Q: What is the target?

A: It is the bacterial enzyme that acetylates the N-terminal alanine of ribosomal protein bS18. The binder is a 64-residue minibinder.

Q: The target sequence is: MISIFDITVNNFQLFQNEILYIENASFLSPWDTHSFTEEVDRPVSRLLAMKADSRLAGYLCFWIFAGEIHLMKMAVHPEMRGDGLGFFLLARMIEEGRSQRAEKVWLEVRISNNAARGLYEKAGFMEVGRRRGYYSHGKEDAIVMALNI

The starting binder is: MKEEFLKEFEGDEEMQEVIREIFEIAEKKGLLEKAKEILSQSEGAPGTSLFLERLREKLKEAPQ

Where do they meet?

A: Mainly on target strands carrying Trp63, Phe65, Glu68, His70, Trp106, Glu108 and Arg131, bordered by loop residues such as Trp31, Arg42 and Tyr134. The binder presents its third and fourth helices and the loop between them. All structures and effects here are computed, not measured.

Q: What does Q41R/E43Y do to the binder?

A: Predicted binding is about unchanged, so the starting design stays. The binder's Gln41 and Glu43 both make backbone hydrogen bonds to the target's Arg42, and Gln41 also lies against Val44. The candidate cannot be placed reliably, so its own contacts are unknown.

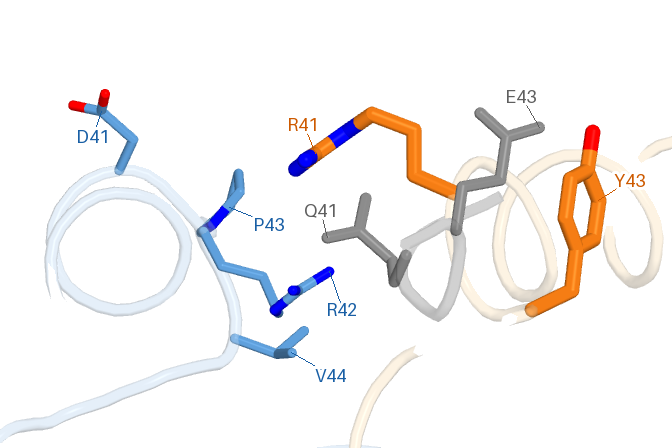
Q41R/E43Y laid onto the earlier pose near target Arg42 and Val44, with old side chains gray, new ones orange and target residues blue. In every panel, a dashed line is a polar contact in that particular model; a bond that most other predictions lack is treated as absent in the text.

Q: And T48F/F51Y, in helix 4?

A: This candidate is predicted to bind more weakly and is dropped. Thr48 grazes the target's Trp63, while Phe51 rests on Trp63 and Phe65. Extra bulk or a hydroxyl may suit that aromatic patch poorly, but the pose is uncertain and neither substitution is isolated.

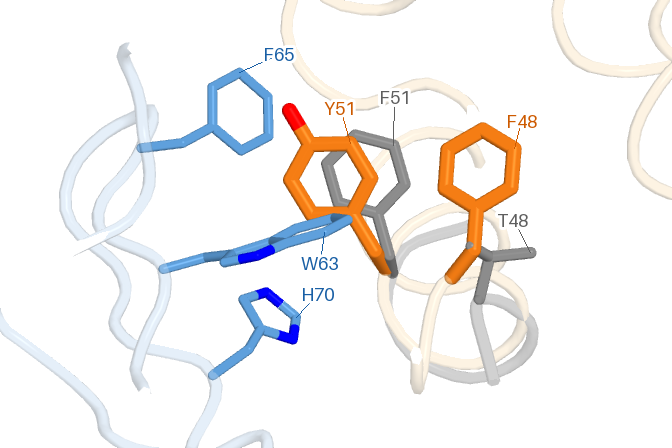
T48F/F51Y beside target Trp63, Phe65 and His70.

Q: What about K58Y, further along that helix?

A: It is predicted to bind more weakly, so Lys58 stays. The lysine hydrogen-bonds to the backbone of the target's Ala66. No dependable pose shows what tyrosine does instead.

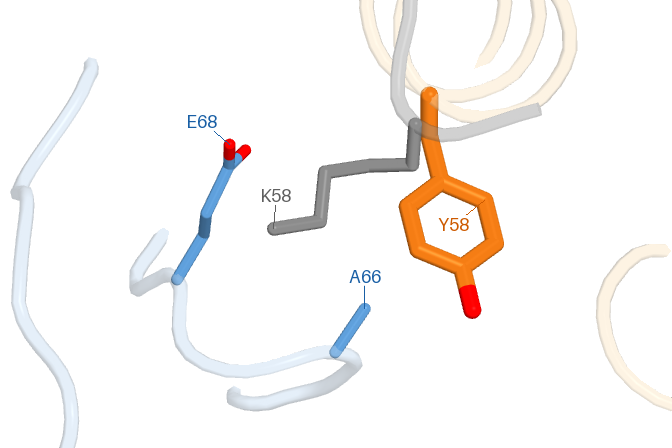
K58Y beside target Ala66 and Glu68.

Q: How does F51M fare?

A: Weaker binding is predicted, and Phe51 is retained. Methionine is also hydrophobic, but a flat ring probably fits the target's Trp63 and Phe65 better than a flexible chain. That is an inference, since the candidate's position is unresolved.

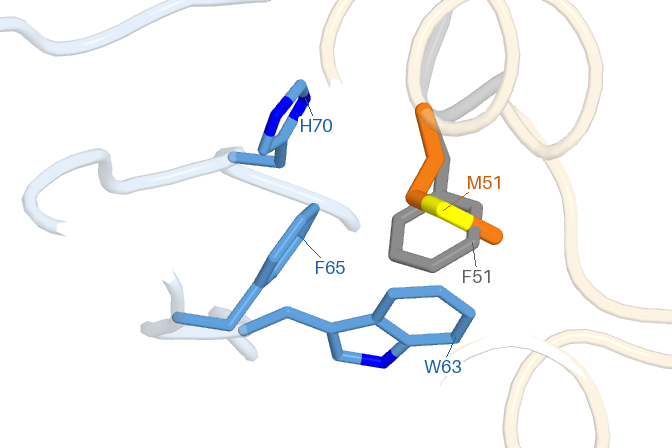
F51M beside target Trp63, Phe65 and His70.

Q: What happens with R54T?

A: The candidate is predicted to bind more weakly and is set aside. Arg54 forms a salt bridge with the target's Glu68 and lies against His70 and Trp106. Threonine lacks both the charge and the reach, a plausible cause, though no trustworthy pose confirms it.

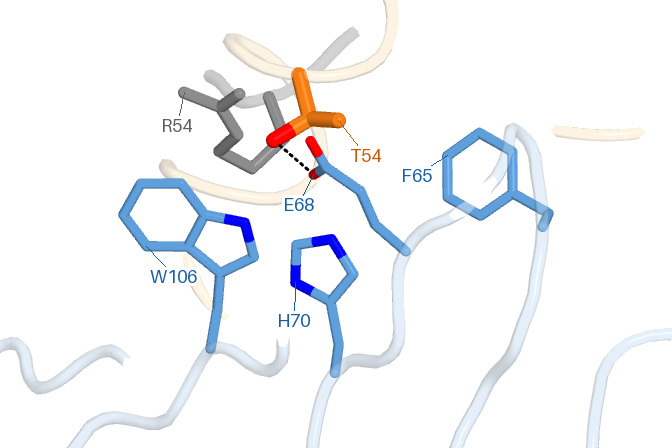
R54T among target Glu68, His70 and Trp106.

Q: And P46G/L50Q?

A: Predicted binding weakens, so neither is adopted. Pro46, in the binder's loop, touches the target's Trp31, and Leu50 nestles among His70, Trp106, Leu107, Glu108 and Val144. Glycine loosens a loop and glutamine brings polarity to a partly hydrophobic pocket. Either could matter, and the new pose is unreliable.

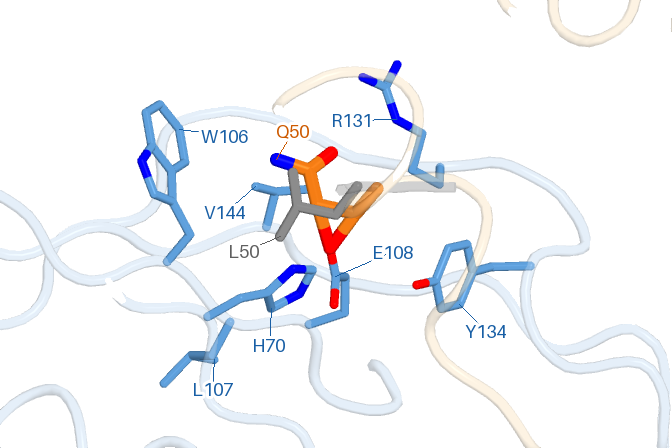
L50Q near target Trp106, Glu108 and Val144.

Q: What does Q41W/T48I do?

A: It is predicted to bind more tightly and becomes the best design so far. Trp41, in helix 3, keeps glutamine's backbone bond to the target's Arg42 and its contact with Val44, and also reaches Phe65. Ile48, like threonine, only brushes Trp63. The added aromatic contact is a plausible reason, but the substitutions share the credit.

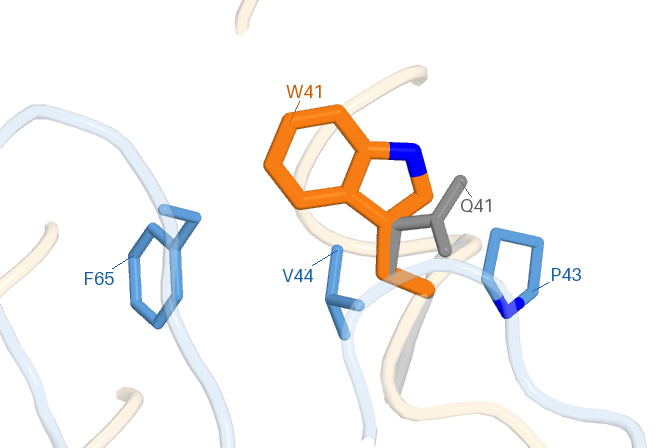
Q41W beside target Pro43, Val44 and Phe65.

Q: What about P46G alone, on that design?

A: Predicted binding hardly moves, and proline stays. Glycine gives up the contact with the target's Trp31 and just skims Met72. That contact seems dispensable, which casts suspicion on L50Q in the earlier pair, although the background differs.

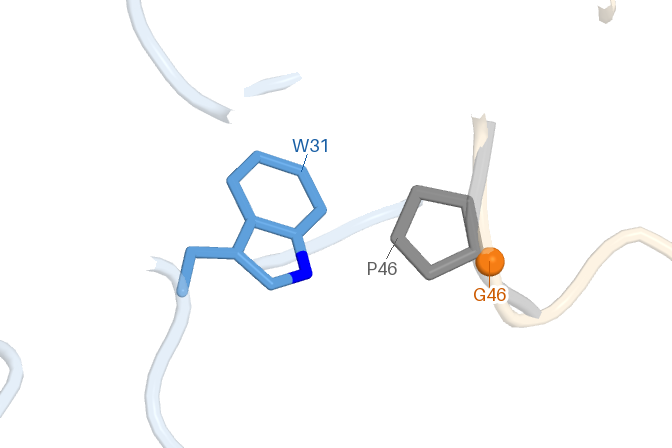
P46G beside target Trp31.

Q: And L50V?

A: Tighter binding is predicted, making this the best design so far. Valine keeps leucine's contacts with the target's Trp106, Glu108 and Val144, loses Leu107, and adds a backbone hydrogen bond to Glu108. The binder's Phe51 now also meets His70. A smaller hydrophobic side chain may let helix 4 settle closer.

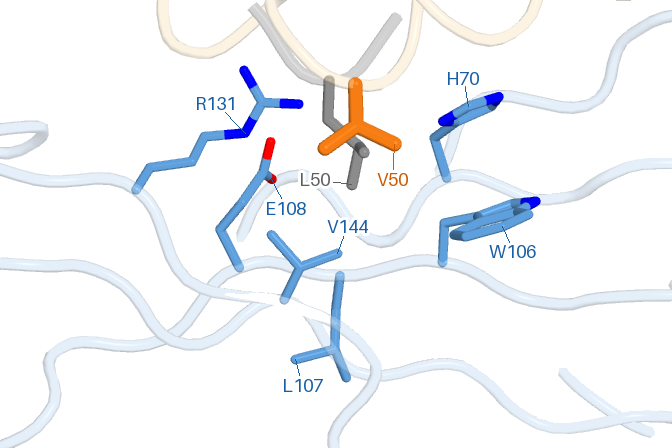
L50V among target Trp106, Glu108 and Val144.

Q: How does M15Q/A45E fare?

A: It is predicted to bind more weakly and is discarded. Position 15, in helix 2, scarcely reaches the target's Arg131 either way. Glu45 keeps alanine's contact with Trp63 and adds Met72, but sits near the target's Glu39. The binder also loses Glu43's backbone bond to Arg42 and Pro46's contact with Trp31. Charge repulsion may displace the loop, though A45E is not tested alone.

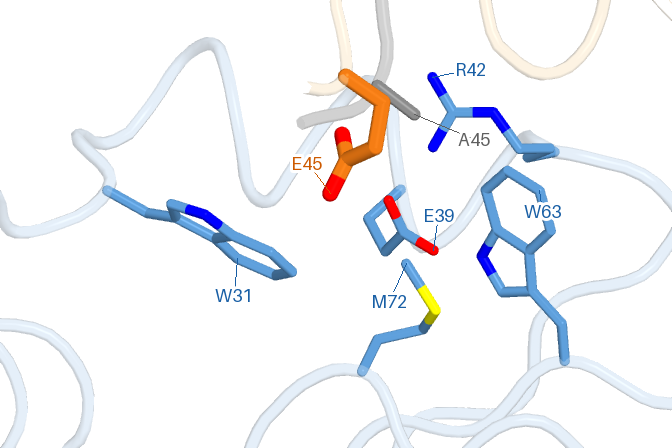
A45E near target Glu39, Trp63 and Met72.

Q: What about I38F/S49Y?

A: The prediction is weaker binding, so both are left behind. Ile38, in helix 3, rests on the target's Phe65, whereas phenylalanine finds no steady partner. Tyr49 leans on Arg131 and Tyr134, which serine only grazes, but the binder's Trp41 loses Phe65 and Phe51 loses His70. The new contacts apparently do not repay those losses.

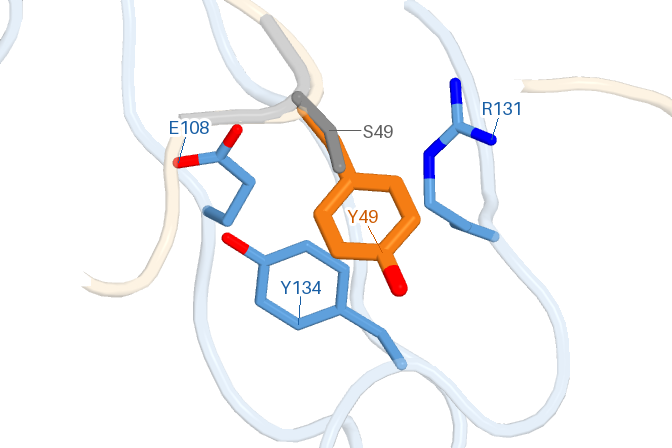
S49Y beside target Glu108, Arg131 and Tyr134.

Q: What does K58Y do in this background?

A: Here it is predicted to bind more tightly and is carried forward. Lysine's hydrogen bond to the target's Ala66 and salt bridge with Glu68 give way to a ring lying on Phe65 and Ala66. Since the same substitution hurts the starting design, its value seems to depend on the setting provided by Trp41, Ile48 and Val50.

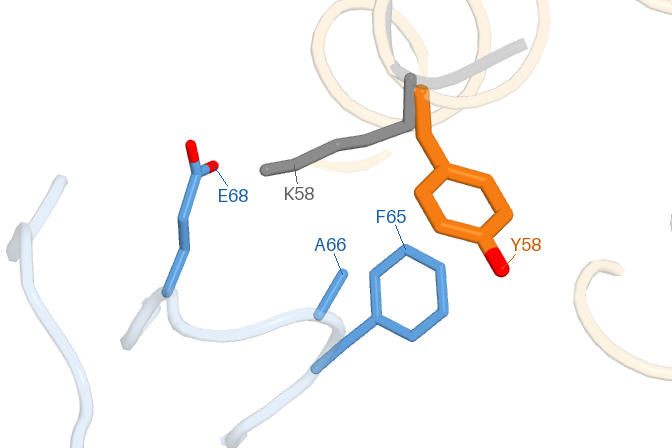
K58Y beside target Phe65, Ala66 and Glu68.

Q: And S42V/E43K, where helix 3 meets the loop?

A: This candidate is predicted to bind much more tightly and becomes the best design so far. Val42 sits on the target's Trp63 as serine does, perhaps offering a better hydrophobic match. Lys43 loses glutamate's backbone bond to Arg42 and hardly contacts it. These contacts do not explain so large a gain, and neither substitution is isolated.

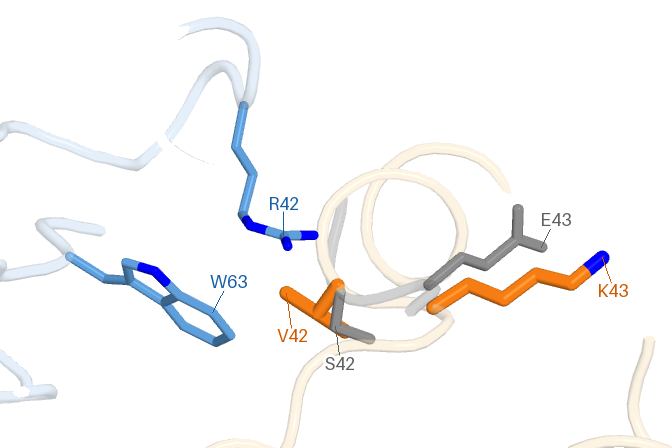
S42V/E43K beside target Arg42 and Trp63.

Q: What happens with I38Y/R54H?

A: Much weaker binding is predicted, and the pair is rejected. It replaces both Ile38, on the target's Phe65, and Arg54, on Glu68, His70 and Trp106. Histidine is shorter and mostly uncharged, so the salt bridge probably goes, but no reliable pose emerges and Tyr38 may contribute.

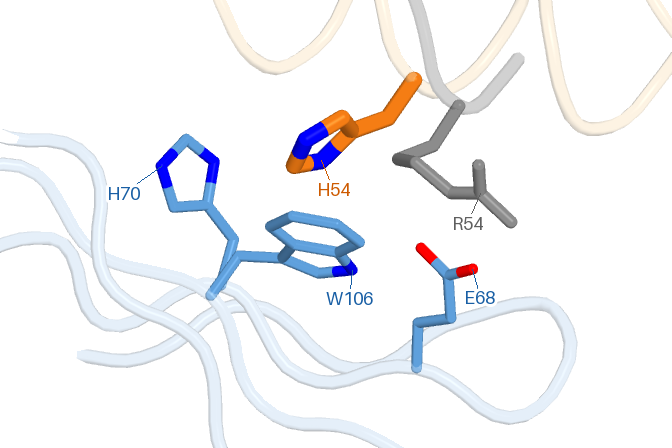
R54H among target Glu68, His70 and Trp106.

Q: And I48L/R54S?

A: It is predicted to bind much more weakly and is not kept. Leu48 lies on the target's Trp63, as Ile48 does by now. Ser54 hydrogen-bonds to Glu68 but loses the salt bridge and the contacts with His70 and Trp106, while the binder's Lys43 gains a backbone bond to Arg42. Losing arginine is the likelier cause, consistent with R54T.

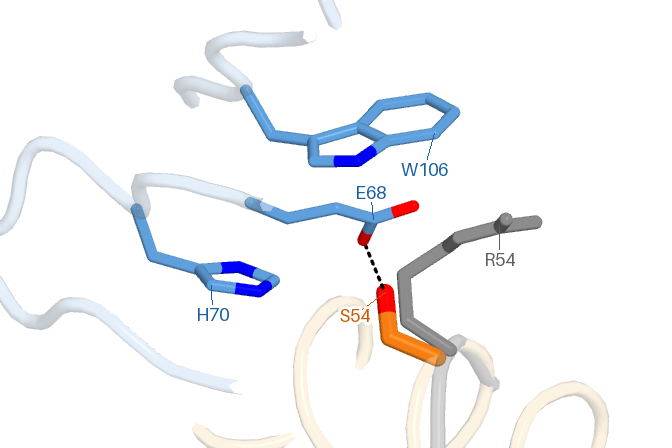
R54S among target Glu68, His70 and Trp106.

Q: How does G47R/E53R fare?

A: Predicted binding is weaker, so neither is adopted. Arg47 keeps glycine's backbone bond to the target's Tyr134, adds one to the backbone of Met72, and lies against Tyr134 and Tyr135. Arg53, however, turns glutamate's salt bridge with Arg131 into a meeting of positive charges, which may outweigh those additions.

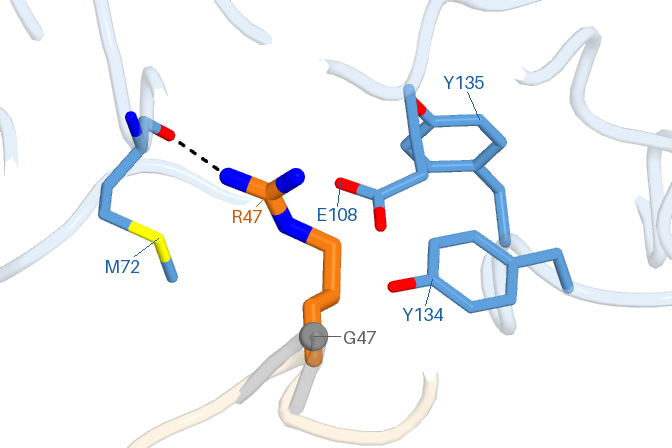
G47R near target Met72, Tyr134 and Tyr135.

Q: Which design is best overall?

A: The one carrying Q41W/S42V/E43K/T48I/L50V/K58Y, predicted to bind much more tightly than the start, with a confidently modelled interface: MKEEFLKEFEGDEEMQEVIREIFEIAEKKGLLEKAKEILSWVKGAPGISVFLERLREYLKEAPQ

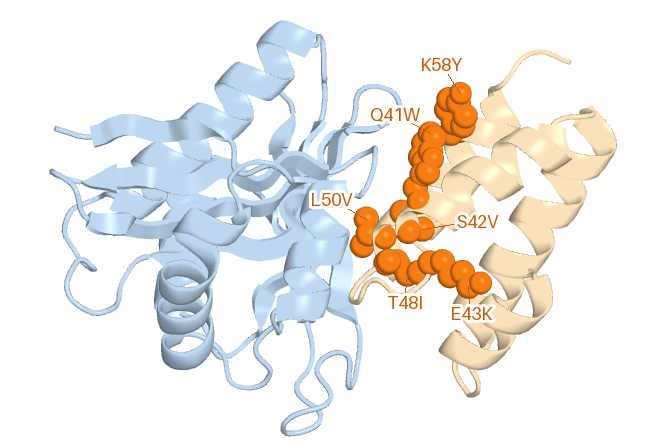
The final complex, with the target pale blue, the binder pale orange and side chains that differ from the start as orange spheres.

Q: What does this target want from a binder?

A: The predictions favor hydrophobic cover for its Trp63 and Phe65. The binder's Val42, Ala45 and Ile48 lie on Trp63, while Ile38, Trp41, Leu55 and Tyr58 surround Phe65, and the ring of Phe51 spans both. Tyrosine at 58 helps only in the later background. Position 50 favors compact valine against the target's Trp106 and Val144.

They also favor complementary charges: the binder's Arg54 against the target's Glu68 and, less directly tested, Glu53 against Arg131. They disfavor shortening Arg54 or replacing Phe51. On evidence from paired substitutions only, they also argue against aromatic rings at 38, glutamine at 50, and like charges facing the target's Glu39 or Arg131.